An arginine on one of the target's strands lay in the middle of the binding site, with a cluster of helix-borne glutamates nearby and several loops around them. The target was a NUDIX domain-containing protein from Cyanophyceae, and the design was a 65-residue minibinder with two helices and a short tail. Structures and outcomes alike were computed, and nothing was measured.

Target sequence: MIDESWYQRPTNIQTNESAGGVVFRRATRQAYIALVLEGRKHRAYILPKGRLEPGETIEATARREISEEAGFTKLKLCCKLGVRERLNLHKKAWKTIHYFLFETPQLASKPTDTQHDYHVDWFAISDLPVLFWPEQQEMLTLAVDWLQNHADLR

Starting binder: MSKEDKYEKILEKKQKEWSKVAKKFMKLKKKGKSGSGKGKTLKKKIKKLKKQIRPLRLKLKPYDH

Predicted structure:
């Protein structure tokens, strides 16, 4: 159970920087958001994200991590949803996480990270599950708000 | 020492080395010498370090939630 202690920065902790985001597709009557499960042991959905590699821009990292974990490569950047900070799962590093909103025309997922067992499901924006991380739930709320304010994709 | 701590230490060392080599390469590039023998050697080392860093980052993914 993730509580507020994951969002309180300890002293003398190593830091890292990550990027990822929300991926949606438009269908005839509504938008769908892609969400990720890693392996069978993970019971709750997450957003695709991961660490910057040396020399990589933040947006390039988000695109690479989405390809690795969600399997989408045709991505149109719609906006930056925000930046959030928290501990990693085992409370050993303080993370800064940059979240973007991307649109894809792709339906089929082909995660390029074959060393891990990623599973991707599409969810109607009217029927989204609860995510594992509270700040990622905030990113879903922001994504849905953006979609509702940009229904015609102006 | 956990597996996460071990891989993190190795990754940090490689990223530090990458940064040092990249800085040297950028100085040569600004002088138009990226195609020199020294420039080619630094570029080769940057590519080798990238190939070493990605597998470590992938091993850390289970801990990097």
């Amino acid at each position: 159970m993730i509580d507020e202690s994951w969002y309180q920065r300890p002293t003398n902790i190593q830091t890292n920087e990550s990027a990822g985001g929300v991926v949606f597709r438009r269908a005839t009557r509504q938008a769908y958001i892609a969400l990720v499960l890693e392996g069978r042991k993970h019971r709750a959905y997450i957003l695709p994200k991961g660490r910057l590699e040396p020399g990589e821009t933040i947006e390039a990292t988000a695109r690479r991590e989405i390809s690795e974990e969600a399997g989408f490569t045709k991505l149109k950047l719609c906006c930056k949803l925000g930046v959030r900070e928290r501990l990693n799962l085992h409370k050993k590093a303080w993370k800064t996480i940059h979240y973007f909103l991307f649109e894809t025309p792709q339906l089929a997922s082909k995660p390029t990270d074959t060393q891990h067992d990623y599973h991707v499901d599409w969810f109607a924006i009217s029927d989204l599950p609860v995510l594992f991380w509270p700040e990622q739930q905030e990113m879903l709320t922001l994504a849905v708000d953006w979609l509702q304010n940009h229904a015609d994709l102006r | 020492m956990s597996k996460e701590d071990k891989y993190e230490k190795i990754l940090e060392k490689k990223q530090k080395e990458w940064s040092k080599v990249a800085k040297k390469f950028m100085k040569l590039k600004k002088k138009g010498k990226s195609g020199s023998g020294k420039g080619k050697t630094l570029k080769k080392k940057i590519k080798k370090l990238k190939k070493q860093i990605r597998p470590l980052r992938l091993k850390l993914k289970p801990y990097d939630h």

That arginine was the target's Arg51, and the cluster comprised Glu65, Glu68 and Glu69. In each round a script mutated the parent, meaning the best binder so far, and the variant was compared with it.

Round 1 combined Arg54 to Asn, in the second helix, with Asp64 to Ser, in the tail. Arg54 had formed a salt bridge with the target's Glu53, and Asp64 with its Arg51 and Lys95. Swapped into the parent, the pair severely impaired predicted binding. No reliable pose emerged. Losing those charge pairings was a plausible cause, but the mutations could not be judged separately.

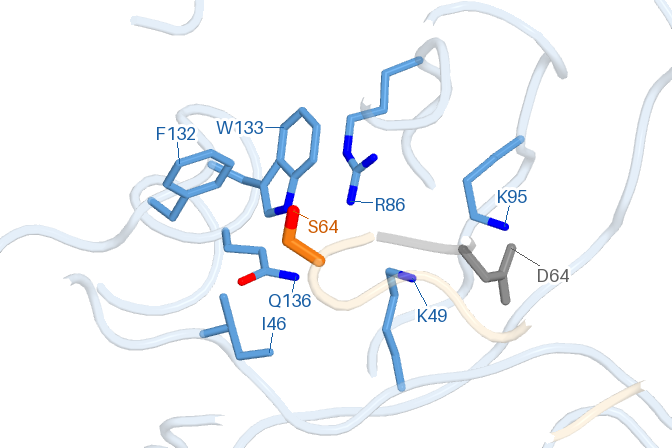
Asp64 to Ser laid onto the parent's pose near target Lys49, Arg86 and Lys95, with the old side chain gray, the new one orange and target residues blue. Here and below, any dashes link polar atoms that lie close in one sampled model; the text goes by what most predictions agree on, which may be fewer bonds.

Round 2 paired Glu8 to Gln with Lys50 to Glu. Glu8, in the first helix, had rested against the target's Gln14 and made a salt bridge to Arg51, while Lys50, in the second, only grazed its Pro54. Predicted affinity fell steeply, and the binder could not be placed with confidence. Glutamine cannot form a salt bridge, though the charge reversal at position 50 may also have contributed.

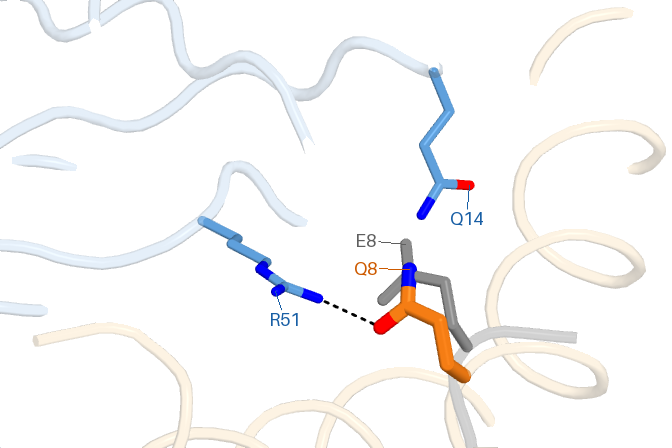
Glu8 to Gln with target Gln14 and Arg51.

Round 3 made Leu60 to Arg and Lys61 to Arg in the second helix. Leu60 had brushed the target's Arg51, and Lys61 had bridged to its glutamate cluster and Asp113. The computed strength of binding shrank. Arg61 kept those salt bridges but came close to the target's Arg64, and Arg60 lay against Arg51. Repulsion between like charges at either spot could have been responsible.

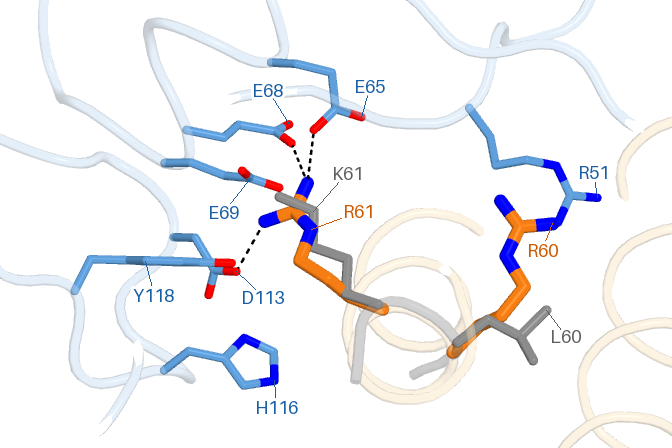
Leu60 to Arg and Lys61 to Arg with target Arg51, Glu65, Glu68, Glu69 and Asp113.

Round 4 tried Trp18 to Leu in the first helix, where the indole had covered the target's Pro54 and Gly55. This binder was predicted to underperform the parent badly. Leucine still reached Pro54 but no longer Gly55. A glycine leaves the backbone exposed, and a broad, flat ring probably suited that surface better than a small branched side chain.

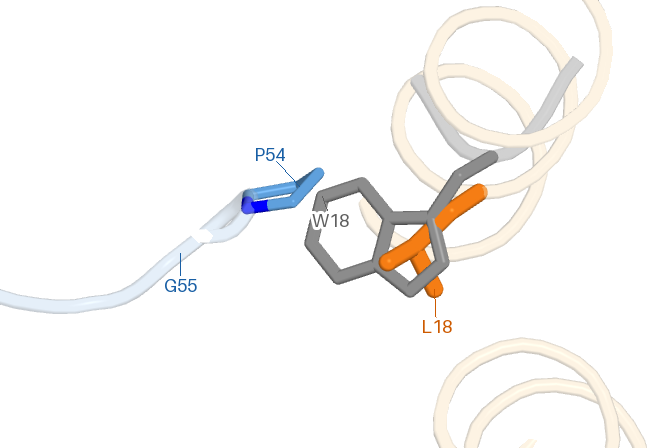
Trp18 to Leu with target Pro54 and Gly55.

Round 5 introduced Glu8 to Lys alone, at the position that had touched the target's Gln14 and paired with Arg51. Modelled affinity was far lower, and no trustworthy pose was found. The mutation put a positive charge where the arginine's partner had been, likely turning attraction into repulsion.

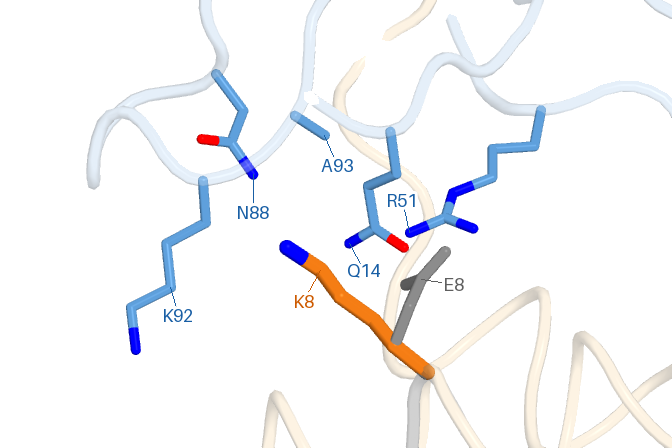
Glu8 to Lys laid onto the parent's pose near target Gln14 and Arg51.

Round 6 tested Arg57 to Tyr in the second helix. The arginine had made salt bridges with the target's Glu53, Glu65 and Glu68, while sitting near its positive Arg64. The swap left predicted binding essentially unaltered. Tyrosine lay against target Arg51, Glu53 and Pro54 and hydrogen-bonded to the backbone of Leu52, and the binder's Arg54 picked up Glu68. These contacts, with relief from repulsion, may have offset the lost bridges. The parent was retained.

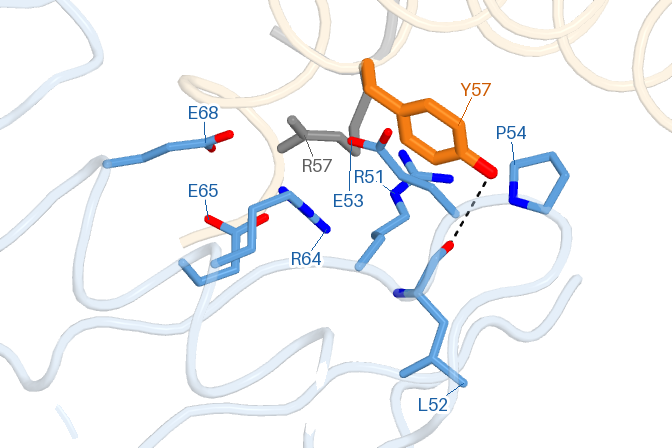
Arg57 to Tyr with target Arg51, Leu52, Glu53, Pro54 and the nearby Glu65 and Glu68.

Round 7 made Lys61 to Phe, replacing the amine that had paired with the target's glutamate cluster and Asp113. Predicted affinity fell. The binder adopted a different pose, with Phe61 against the target's His90. A nonpolar ring offers little to a group of carboxylates, so the lysine had probably helped fix the original orientation.

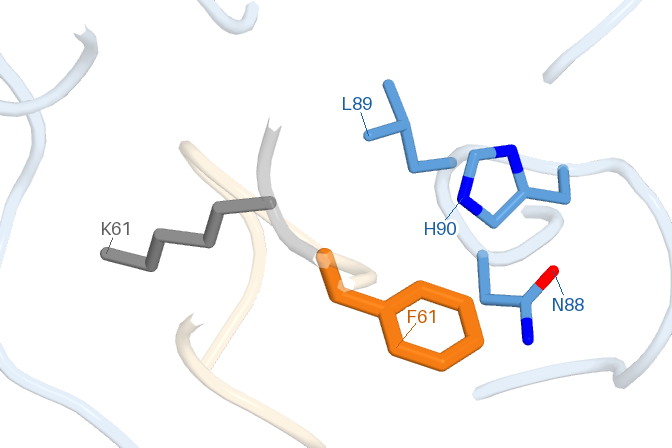
Lys61 to Phe, with the old binder laid onto the new pose near target Asn88, Leu89 and His90.

Round 8 tried Lys6 to Arg, at a first-helix position with no lasting target contact. The computed strength of binding persisted. Arginine made no steady contact either, and it preserved the charge, which likely explained the lack of effect. The mutation was not carried forward.

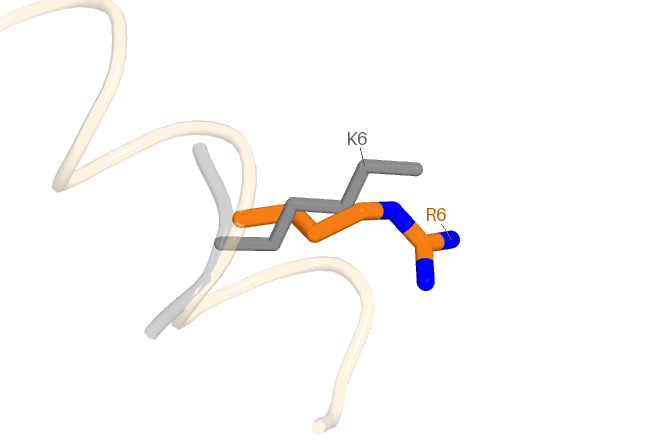
Lys6 to Arg, with no target residue close enough to draw.

Round 9 made Glu8 to Asp, shortening the acid that had met the target's Gln14 and Arg51. This binder underperformed the parent in the prediction. Aspartate kept the salt bridge to Arg51, but hydrogen-bonded to Gln14 in place of packing against it. Charge alone was apparently insufficient, and glutamate's longer reach or greater preference for helices may have mattered.

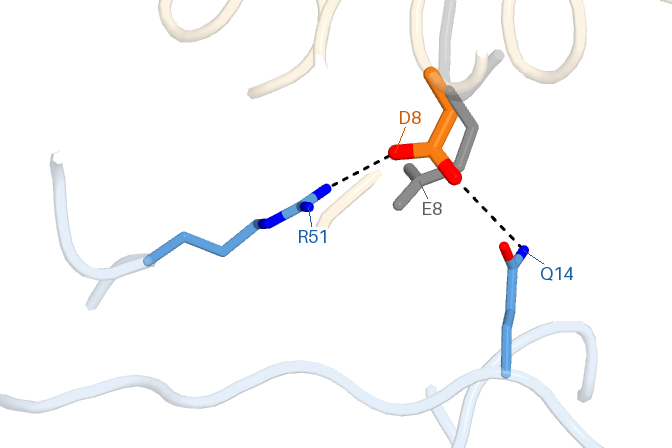
Glu8 to Asp with target Gln14 and Arg51.

Round 10 tested His65 to Ile at the binder's C-terminus. Histidine had leaned on the target's Leu89 and Trp133, with its backbone hydrogen-bonded to Arg86. Modelled affinity was higher, and the variant became the parent. Isoleucine kept the Leu89 and Arg86 contacts and added a hydrogen bond from its backbone to Trp133. The binder's Glu4 and Tyr63 also gained contact with the target's His90. An aliphatic side chain probably seated the tail better among these hydrophobic neighbors.

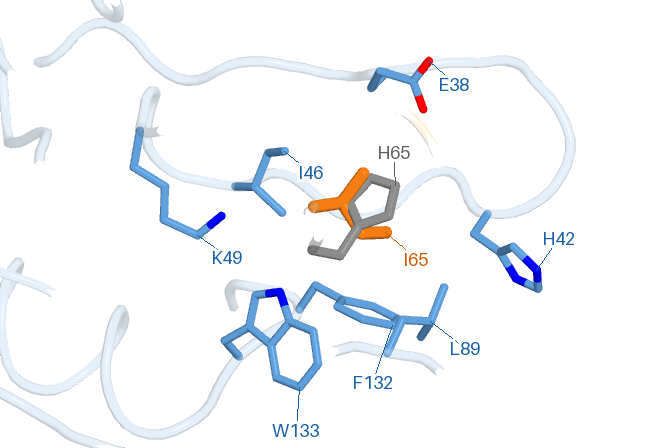
His65 to Ile with target Ile46, Lys49, Leu89 and Trp133.

Round 11 made Ile53 to Val in the second helix, where isoleucine had pressed on the target's Pro54. In the new parent, this mutation sharply impaired predicted binding. Valine held no steady contact, the binder's Trp18 slipped off target Gly55, and its Arg54 lost the bridge to Glu53. Removing a single carbon seemed to loosen the whole patch around the proline.

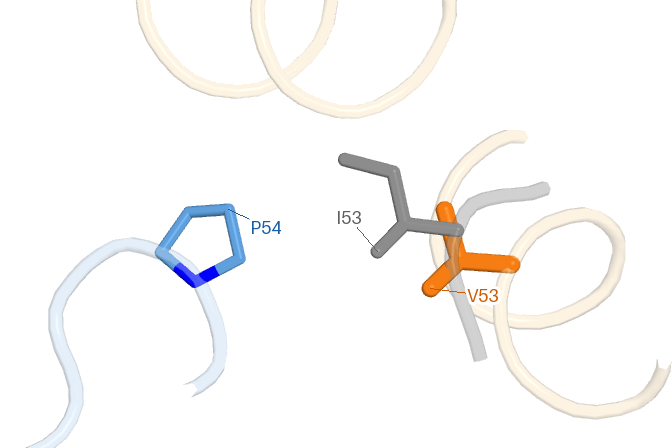
Ile53 to Val with target Pro54.

Round 12 tried Leu58 to Phe in the same helix, where the leucine's backbone had hydrogen-bonded to the target's His116. Predicted affinity stayed level. Phenylalanine kept that bond and spread across target Glu68, Asp113, Gln115 and His116. Covering such polar groups with a nonpolar ring may have cost as much as it gained, and the parent stood.

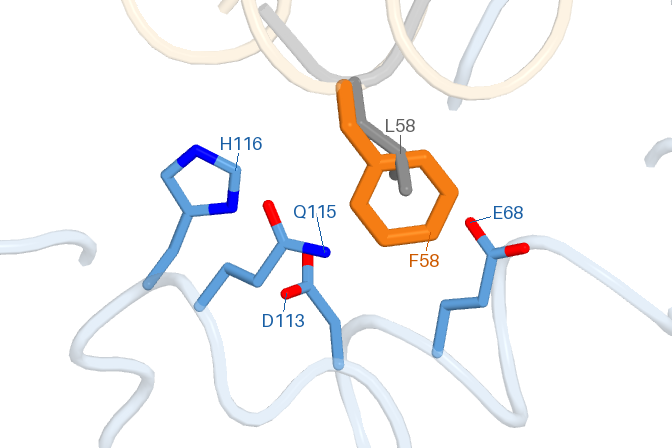
Leu58 to Phe with target Glu68, Asp113, Gln115 and His116.

Round 13 combined Leu11 to Trp and Glu12 to Gln in the first helix. The old residues had only skimmed the target's Arg51 and Gln14, respectively. The computed strength of binding grew, and both mutations were carried forward. Trp11 lay against target Asn16 and Arg51, while Gln12 packed against Gln14 and hydrogen-bonded to the backbone of Thr15. An indole can interact favorably with an arginine's charge, and an amide can donate a hydrogen bond that a carboxylate cannot. Either or both could have helped.

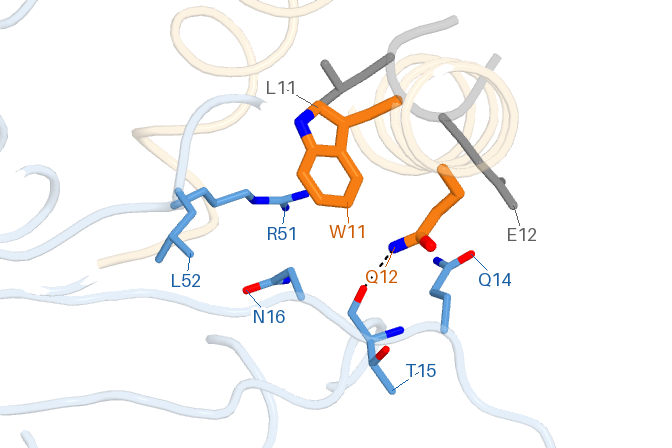
Leu11 to Trp and Glu12 to Gln with target Gln14, Thr15, Asn16 and Arg51.

Round 14 made Glu4 to Asn near the start of the first helix. Glutamate had hydrogen-bonded to the target's Asn88 and His90 and rested on Lys92. This binder was predicted to fall far short of the parent. Asparagine made no stable contact, and the binder's Ser2 and Asp5 loosened their hold on Lys92. The shorter, neutral side chain probably could not anchor the helix to this loop.

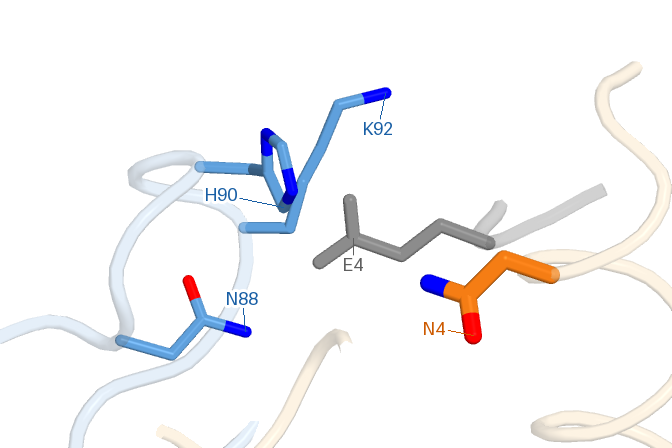
Glu4 to Asn with target Asn88, His90 and Lys92.

Round 15 paired Asp5 to Trp with Gln12 to Asn, both in the first helix. Asp5 had formed a salt bridge with the target's Lys92, and Gln12 had engaged its Gln14 and the Thr15 backbone. Modelled affinity was much lower. Trp5 touched Lys92 without any charge pairing, and Asn12 bonded to Gln14 but no longer to Thr15. Lost charge and shortened reach were both possible causes.

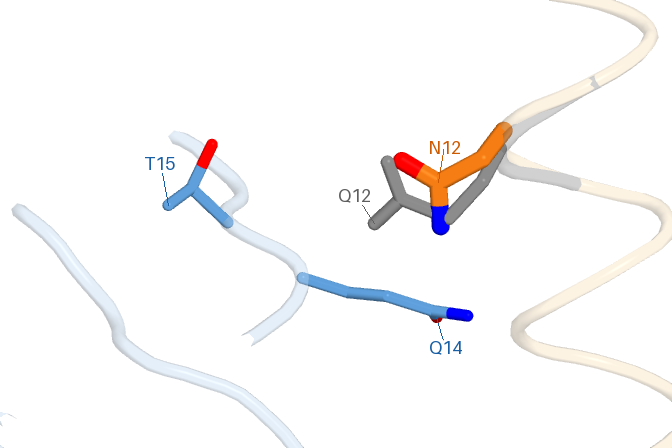
Gln12 to Asn with target Gln14 and Thr15.

Round 16 tested Ile65 to Gln. In this parent, the terminal isoleucine had nestled against the target's Ile46 and Leu89, with its backbone bonded to Lys49, Arg86 and Trp133. The swap impaired predicted binding. Glutamine found a hydrogen bond to the target's Glu38, but of the old contacts only the one to Arg86 survived. As with histidine, a polar side chain seemed less suited to this spot.

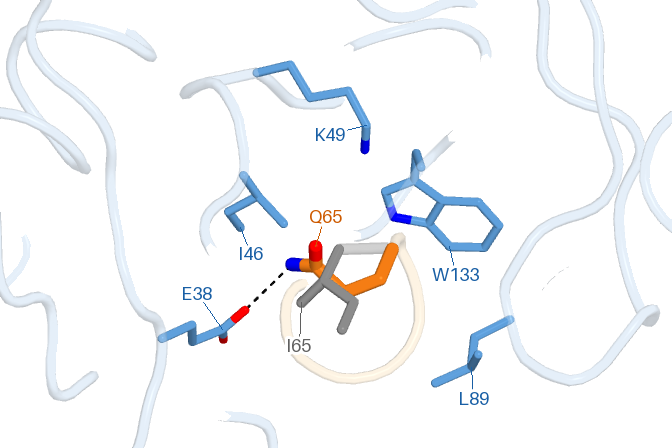
Ile65 to Gln with target Glu38, Ile46, Lys49, Leu89 and Trp133.

Round 17 made Tyr63 to Ile at the end of the second helix, where the ring had rested on the target's His90. Predicted affinity fell. Isoleucine still touched His90 and gained a backbone-to-backbone hydrogen bond with target Leu89, but the binder's Glu4 lost its bonds to Asn88 and His90, and Ser2 its bond to Lys92. The tyrosine may have helped hold this loop in register with the first helix.

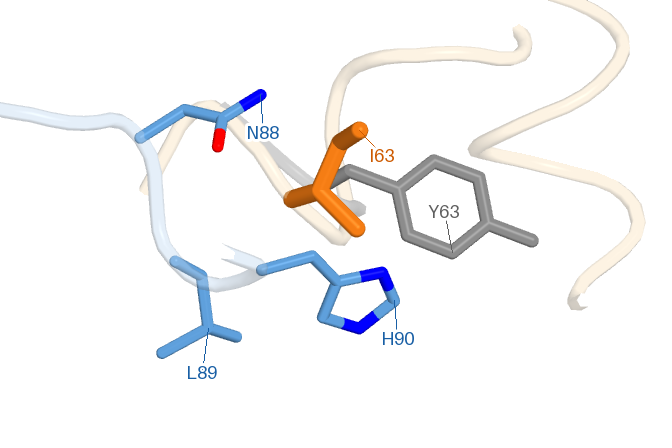
Tyr63 to Ile with target Asn88, Leu89 and His90.

The best design overall came from round 13 and carried His65 to Ile, Leu11 to Trp and Glu12 to Gln. It was predicted to bind far better than the starting binder, with a confidently modelled interface.

Final binder: MSKEDKYEKIWQKKQKEWSKVAKKFMKLKKKGKSGSGKGKTLKKKIKKLKKQIRPLRLKLKPYDI

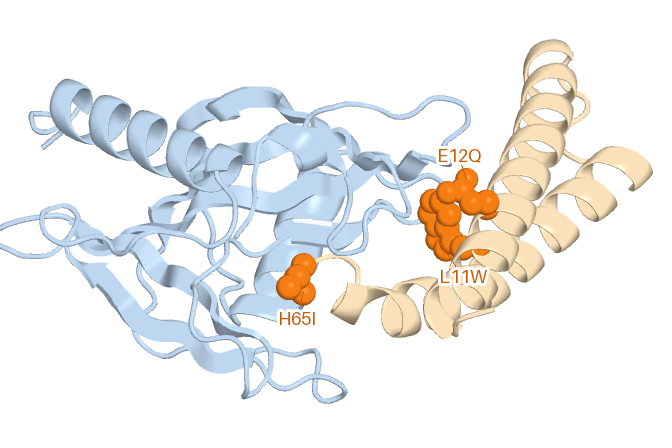
The final complex, with the target pale blue, the binder pale orange and side chains that differ from the start as orange spheres.

The predictions favored a binder that met the target's Arg51 with a full-length glutamate at position 8 and held its Asn88 to Lys92 loop with Glu4 and Tyr63. They also favored sizeable hydrophobic side chains, Trp18 and Ile53, over the target's Pro54, a positive residue at 61 facing the glutamate cluster, and an aliphatic one at 65 beside target Ile46 and Leu89. Trp11 and Gln12 were favored as a pair. The binder's Asp5, Arg54 and Asp64 made complementary salt bridges, though none was tested alone. Positions 6, 57 and 58 tolerated the replacements tried without a predicted gain. The changes to avoid were shortening side chains that already reached the target, placing positive charge beside Arg51, putting a nonpolar ring at 61 and ending the tail with a polar residue.